Student: The target is a carrier domain-containing protein from Chloroflexota: MPSQIDQPLVEEIQALLADAMKVPIEMVTADLTFGDLPQWDSLGHMEILMRLEEKYGVEVNAETIARLVSIPEILQFLKENEHE
The starting antibody Fv is: VH: DVQLQESGPSLVKPSQTLSLTCSVTGDSVSSGAWSWIRKFPGNRLEYMGYVYRSGFTDYNPSLKSRISITRDTSKNQYYLDLNSVTTEDTATYYCANGRLEYWGQGTLVTVSA VL: DIVLTQSPATLSVTPGNSVSLSCRASQSVNLFLHWYQQKSHESPRLLIKYASLLESGIPSRFSGSGSGTDFTLSINSVETEDFGMYFCQQDFSSPLTFGGGTKLEIK

In silico complex, binder last:
Amino acid sequence: MPSQIDQPLVEEIQALLADAMKVPIEMVTADLTFGDLPQWDSLGHMEILMRLEEKYGVEVNAETIARLVSIPEILQFLKENEHE
Amino acid sequence: DVQLQESGPSLVKPSQTLSLTCSVTGDSVSSGAWSWIRKFPGNRLEYMGYVYRSGFTDYNPSLKSRISITRDTSKNQYYLDLNSVTTEDTATYYCANGRLEYWGQGTLVTVSA
Amino acid sequence: DIVLTQSPATLSVTPGNSVSLSCRASQSVNLFLHWYQQKSHESPRLLIKYASLLESGIPSRFSGSGSGTDFTLSINSVETEDFGMYFCQQDFSSPLTFGGGTKLEIK
Repeated sequence: MPSQIDQPLVEEIQALLADAMKVPIEMVTADLTFGDLPQWDSLGHMEILMRLEEKYGVEVNAETIARLVSIPEILQFLKENEHE
Repeated sequence: DVQLQESGPSLVKPSQTLSLTCSVTGDSVSSGAWSWIRKFPGNRLEYMGYVYRSGFTDYNPSLKSRISITRDTSKNQYYLDLNSVTTEDTATYYCANGRLEYWGQGTLVTVSA
Repeated sequence: DIVLTQSPATLSVTPGNSVSLSCRASQSVNLFLHWYQQKSHESPRLLIKYASLLESGIPSRFSGSGSGTDFTLSINSVETEDFGMYFCQQDFSSPLTFGGGTKLEIK
């Protein structure tokens, strides 16, 4: 449930995904999920997760591979894990 | 809940085209990705192909000149066509979502003269 | 194609005992290895995704471990309802492939 307060972070996540997948940013919509595009396959997903790890400190493991499959899921995870 | 159901002929003659339908309820065919898998006698499973949300397809190279996966969003169905079948194509055919989380019940197709 | 080799082909067990099933990949699949159960006349049922993540609704006596090329499905205290076929499946690299299966049967 993204809010207008969340919009800058949503835009960061969207840009990160588009860059990692090498697709136009307009293709990366809120309803897009892992596996929906040829560019978001298992290798693309690992690239996205590695970038999320570098930028936000996300740990890459089975749980995050399974959960962080869309902009809303990534946003919610980052908000839940907003710690130093 | 997402449900998938296969339908089509149970018997196909060699050299013909095997055509199957997967009917999807609980989700839109156009909003996700969808798969076909088959199980041969002797319990060997083979991934056949996948249609992405965008409509692009990914086919197992072992089938590439013979297989076609298409969709009809108005009926909420997707389809398997397998050309030039032989008795070696006798198998139980399954439809499933792209992550292979939800599977149809399976339909046995026998290829016999 | 990535070949998944499951062993043993058949495993006989007395209910109440524990077992481990092996899946070995011909090259690394990272964590993109999943386990399915298939009983007679049923469709495959997803048990474990990403090597170790238990699917919702699956009993906690099932667990998975491994990464890269070596993976294990463990069943702690086998119940009579657990008998059937078990398959591993990878989706790291296209085409997606399945292991040859392990039959779990009553001893």

Tutor: All structures and binding outcomes here come from computation, not measurement.

Student: Numbering each chain sequentially, what does LC phenylalanine 32 to glutamine do?

Tutor: It brings a large predicted loss against the starting design, our template. LC Phe32 nestles against target Phe34, Ser42, Met46 and Ile65, and with glutamine the complex cannot be modelled reliably. A polar amide probably suits this mostly hydrophobic patch poorly.

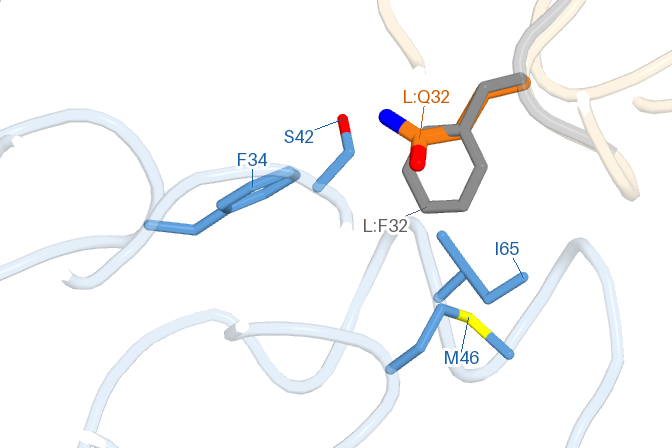
LC phenylalanine 32 to glutamine, overlaid on the template's pose near target Phe34, Ser42, Met46 and Ile65, with the old side chain gray, the new orange and the target blue. The close-ups each come from a single predicted structure, whose polar contacts are dashed; the discussion ignores those that don't recur across predictions.

Student: What about HC arginine 99 to threonine, LC aspartate 91 to serine and LC phenylalanine 92 to asparagine?

Tutor: The modelled interaction gets much weaker. In the template, HC Arg99 grazes target Phe34, LC Asp91 hydrogen-bonds through its backbone to target Ser42, and LC Phe92 covers target Leu43. Losing that hydrophobic cover may matter, but the mutant's placement is uncertain and no mutation is isolated.

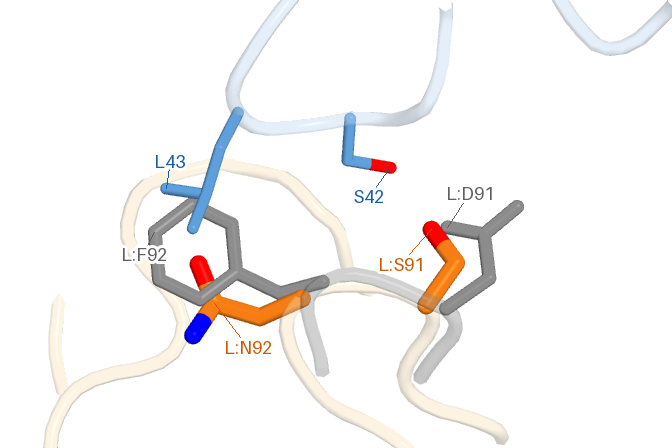
LC aspartate 91 to serine and phenylalanine 92 to asparagine, overlaid near target Ser42 and Leu43.

Student: And HC alanine 33 to phenylalanine, HC tyrosine 50 to isoleucine and LC tyrosine 50 to tryptophan?

Tutor: The predicted loss is large. HC Phe33 reaches target Phe34 and Gly35, but HC Ile50 lacks tyrosine's hydrogen bond to the Gly35 backbone. LC Trp50 keeps target Ile65 and Ala66 while losing Ala62. HC Arg53 and Ser54 form new backbone bonds, suggesting a shifted loop, though Arg53 loses its bond to the target Asp31 backbone.

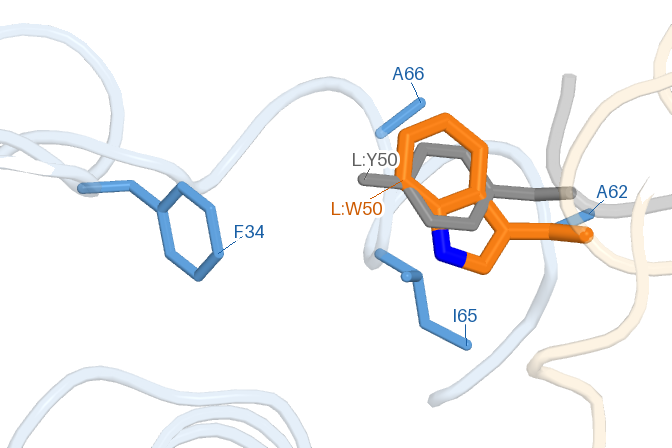
LC tyrosine 50 to tryptophan beside target Phe34, Ala62, Ile65 and Ala66.

Student: How about HC serine 54 to asparagine, LC leucine 31 to threonine and LC phenylalanine 92 to isoleucine?

Tutor: Modelled binding weakens sharply, with no dependable new contacts to read. HC Ser54 only skims the target, whereas LC Leu31 lies against target Asn61 and Ile65, and LC Phe92 against Leu43. The shorter, beta-branched LC replacements may reach those residues poorly.

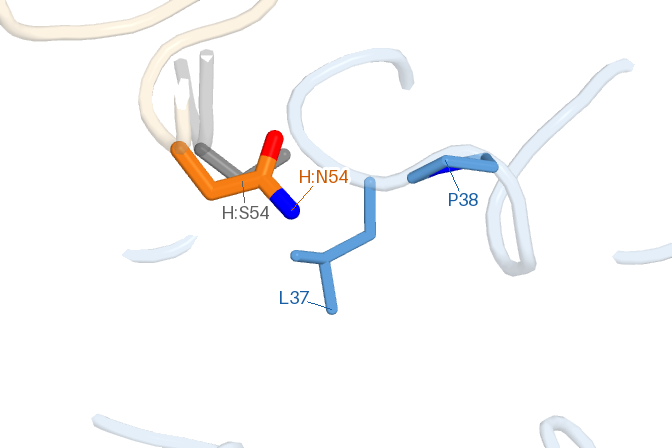
HC serine 54 to asparagine, overlaid near target Leu37 and Pro38.

Student: What happens with HC leucine 100 to phenylalanine?

Tutor: The predicted interaction is essentially unchanged, so the template stays. Neither side chain touches the target consistently, which probably explains it. A hydrogen bond appears between HC Arg53 and target Thr29, without evident benefit.

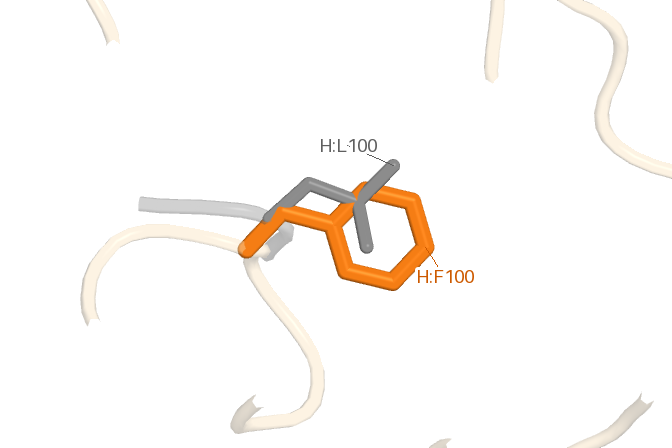
HC leucine 100 to phenylalanine, with no target residue close enough to draw.

Student: Take HC glycine 32 to tyrosine, arginine 53 to tyrosine and phenylalanine 56 to methionine.

Tutor: Together they give a large predicted loss and an unreliable model. HC Gly32 brushes target Asp36, HC Arg53 forms salt bridges with target Asp31 and Asp36, and HC Phe56 rests on target Pro38. Removing a positive charge from that acidic loop is a plausible cause, though the other mutations could contribute.

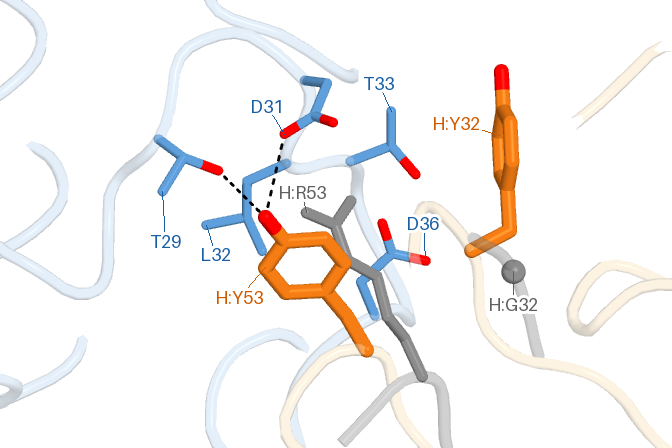
HC arginine 53 and glycine 32, each to tyrosine, near target Thr29, Asp31 and Asp36.

Student: And HC arginine 53 to glutamine, LC leucine 31 to tyrosine and LC tyrosine 50 to phenylalanine?

Tutor: The modelled interaction is far weaker. Glutamine can hydrogen-bond but cannot replace arginine's salt bridges. Both LC positions adjoin target Ile65, where a bulkier residue 31 might crowd the fit. Without a trustworthy structure, these remain guesses.

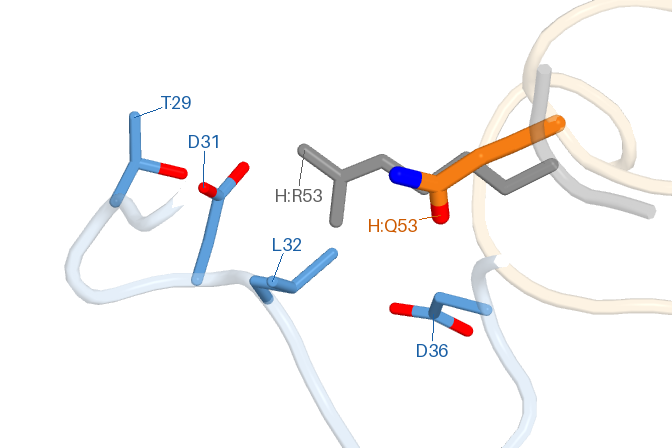
HC arginine 53 to glutamine, overlaid near target Thr29, Asp31, Leu32 and Asp36.

Student: What does LC phenylalanine 32 to glycine give?

Tutor: A large predicted loss, with the antibody's position left unsettled. Glycine offers no side chain to target Phe34, Met46 and Ile65, so it presumably leaves a hole where the ring was.

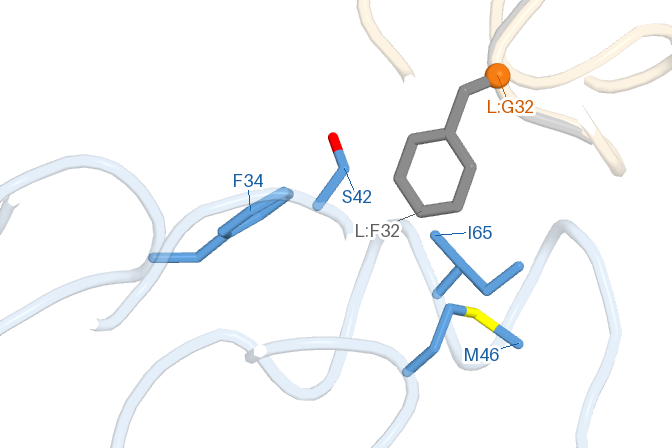
LC phenylalanine 32 to glycine, overlaid near target Phe34, Ser42, Met46 and Ile65.

Student: What about HC glycine 32 to serine, LC tyrosine 50 to phenylalanine and LC phenylalanine 92 to leucine?

Tutor: The modelled interaction gets stronger, and this mutant becomes the template. HC Ser32 still just grazes target Asp36, LC Phe50 keeps target Ala62, Ile65 and Ala66, and LC Leu92 keeps target Leu43. Dropping a hydroxyl may suit that nonpolar helix face, and HC Arg53 adds a bond to target Thr29. Still, such similar contacts do not reveal which mutation helps.

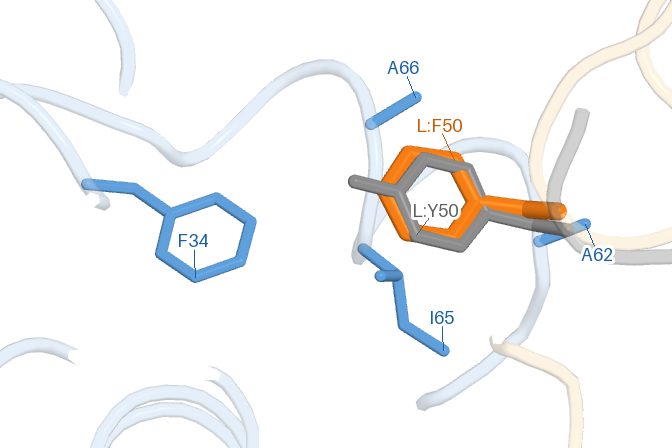
LC tyrosine 50 to phenylalanine beside target Phe34, Ala62, Ile65 and Ala66.

Student: On that template, what does HC alanine 33 to aspartate do?

Tutor: It yields a predicted loss. HC Ala33 hydrogen-bonds through its backbone to target Asp36, whereas aspartate puts a like charge beside it. Repulsion probably disturbs the loop: HC Arg53 loses its hold on target Thr29, Leu32 and the Asp36 backbone, and new contacts elsewhere do not compensate.

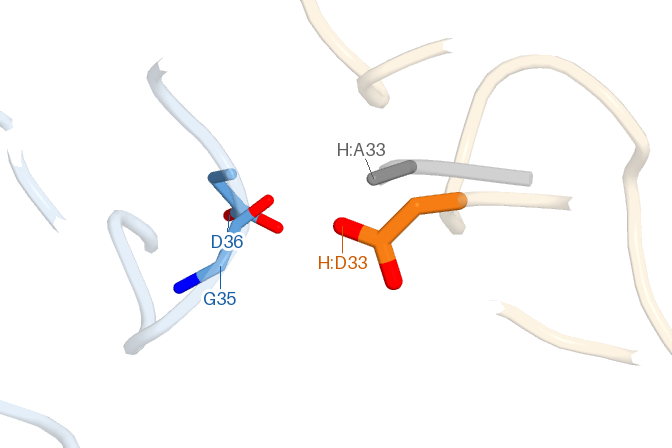
HC alanine 33 to aspartate beside target Gly35 and Asp36.

Student: And LC phenylalanine 32 to methionine?

Tutor: The modelled interaction weakens greatly. The ring's contacts with target Ser42, Met46 and Ile65 give way to an uncertain arrangement. Methionine is hydrophobic too, so the patch seems to need a broad, rigid shape as well.

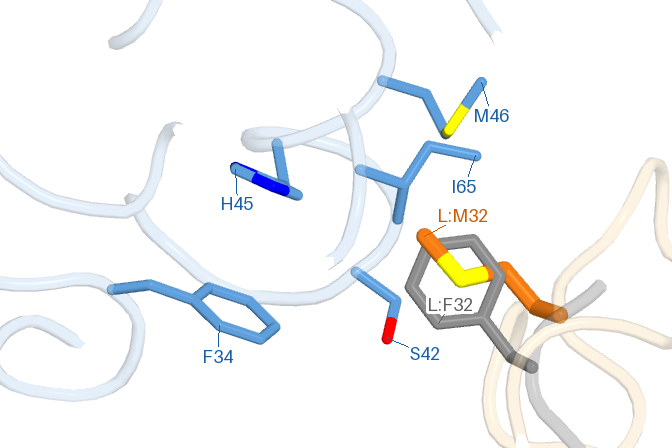
LC phenylalanine 32 to methionine near target Phe34, Ser42, His45, Met46 and Ile65.

Student: How does HC tyrosine 52 to phenylalanine fare?

Tutor: Predicted binding gets weaker. Either ring lies against target Asp36, Leu37 and Pro38, but neighbouring HC Tyr50 loses its hydrogen bond to the target Gly35 backbone. The missing hydroxyl may help position these residues indirectly.

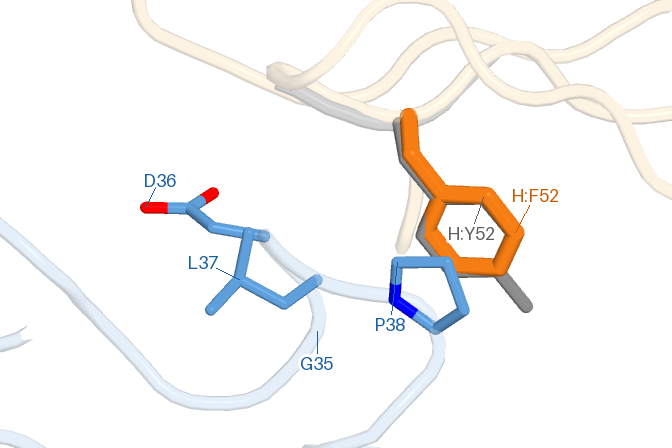
HC tyrosine 52 to phenylalanine beside target Gly35, Asp36, Leu37 and Pro38.

Student: What about LC aspartate 91 to methionine?

Tutor: The result is a large predicted loss, with no convincing placement. LC Asp91 bonds to target Ser42 through its backbone, which methionine also has, so that contact alone does not explain it.

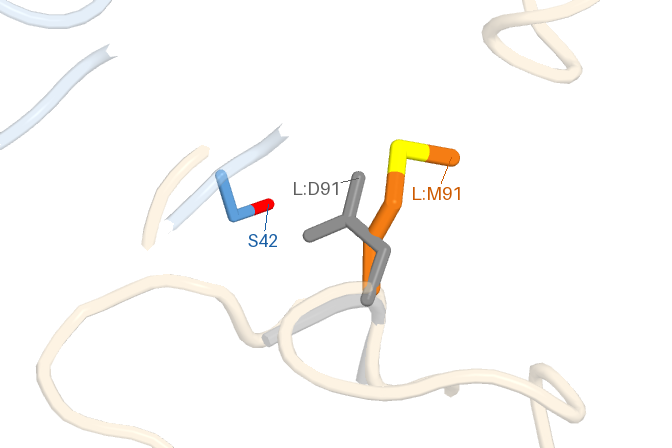
LC aspartate 91 to methionine beside target Ser42.

Student: And LC aspartate 91 to tyrosine?

Tutor: That too makes the modelled interaction much weaker and the structure doubtful. Serine, methionine and tyrosine differ in size but all lack the carboxylate, which may hold this loop in shape for target Ser42. The serine, however, comes with other mutations.

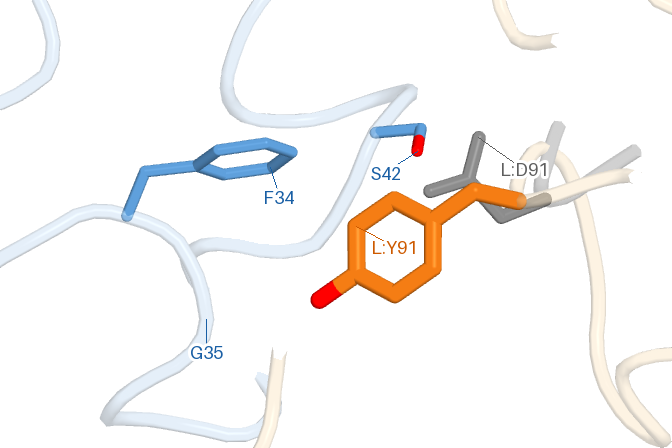
LC aspartate 91 to tyrosine near target Phe34, Gly35 and Ser42.

Student: Consider HC serine 31 to arginine, HC arginine 53 to glycine and LC leucine 31 to serine.

Tutor: A large predicted loss follows, without a reliable complex. Glycine removes the salt bridges to target Asp31 and Asp36, and an arginine at HC 31, where serine only skirts them, does not rescue the mutant. LC Ser31 also offers less surface to target Ile65, so the cause stays open.

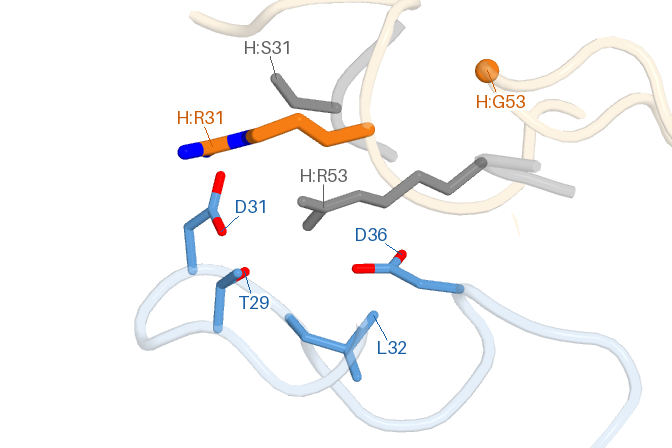
HC arginine 53 to glycine and serine 31 to arginine, overlaid near target Asp31 and Asp36.

Student: What does HC serine 32 to histidine do?

Tutor: It produces a predicted gain and becomes the template. Where serine scarcely reaches target Asp36, histidine lies against it and forms a hydrogen bond, probably because its ring carries a donor farther out. LC Phe32 also regains contact with target Phe34.

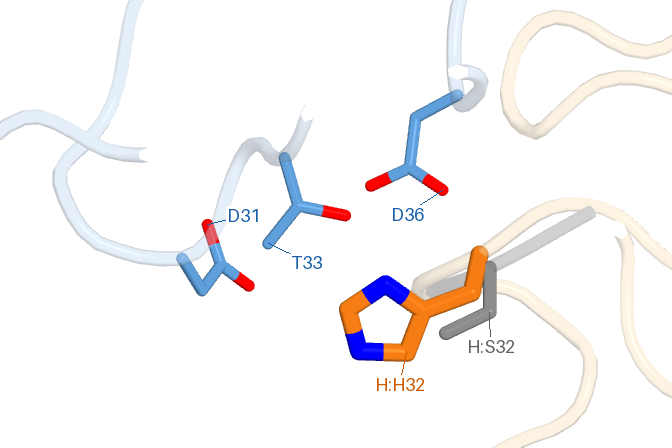
HC serine 32 to histidine near target Asp31, Thr33 and Asp36.

Student: And LC phenylalanine 32 to leucine?

Tutor: Modelled binding falls steeply, and the docking becomes uncertain. Leucine is nonpolar but smaller and branched, and probably cannot span target Phe34, Ser42, Met46 and Ile65 as the flat ring does.

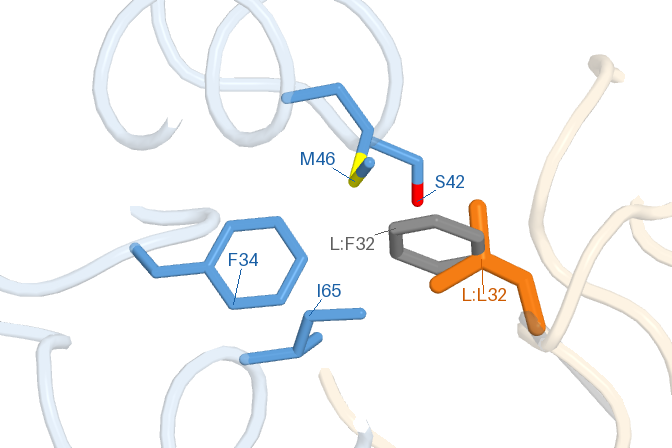
LC phenylalanine 32 to leucine, overlaid near target Phe34, Ser42, Met46 and Ile65.

Student: Which design comes out best?

Tutor: The one carrying HC His32, LC Phe50 and LC Leu92, a large predicted gain over the start with a confidently modelled interface: VH: DVQLQESGPSLVKPSQTLSLTCSVTGDSVSSHAWSWIRKFPGNRLEYMGYVYRSGFTDYNPSLKSRISITRDTSKNQYYLDLNSVTTEDTATYYCANGRLEYWGQGTLVTVSA VL: DIVLTQSPATLSVTPGNSVSLSCRASQSVNLFLHWYQQKSHESPRLLIKFASLLESGIPSRFSGSGSGTDFTLSINSVETEDFGMYFCQQDLSSPLTFGGGTKLEIK

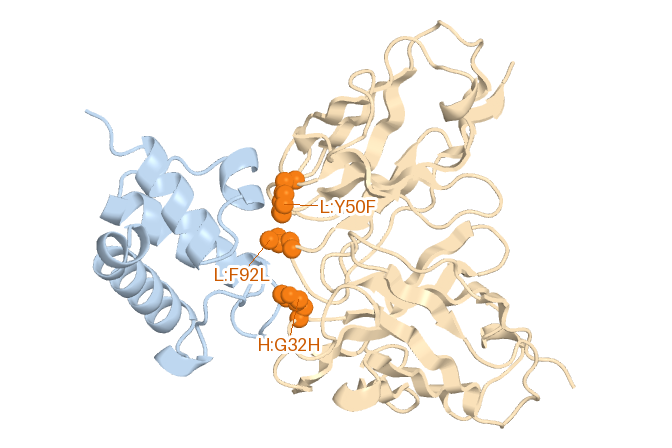
The final complex, target pale blue and binder pale orange, with side chains differing from the start as orange spheres.

Student: So what does this target want?

Tutor: On its acidic loop, the predictions favor hydrogen-bond donors and positive charge: HC His32 at target Asp36, and HC Arg53 at Asp31 and Thr29, although arginine is never replaced alone. HC Tyr50 bonds to the target Gly35 backbone, while HC Tyr52 and Phe56 cover Pro38.

On the hydrophobic side, they favor LC Phe32 against target Phe34, Met46 and Ile65, nonpolar LC Leu31 and Phe50 near Ala62 and Ile65, and LC Leu92 on Leu43, with LC Asp91 beside Ser42. They disfavor a negative charge at HC 33, removing the HC Tyr52 hydroxyl, replacing LC Asp91, and trading the LC Phe32 ring for a smaller, flexible or polar side chain.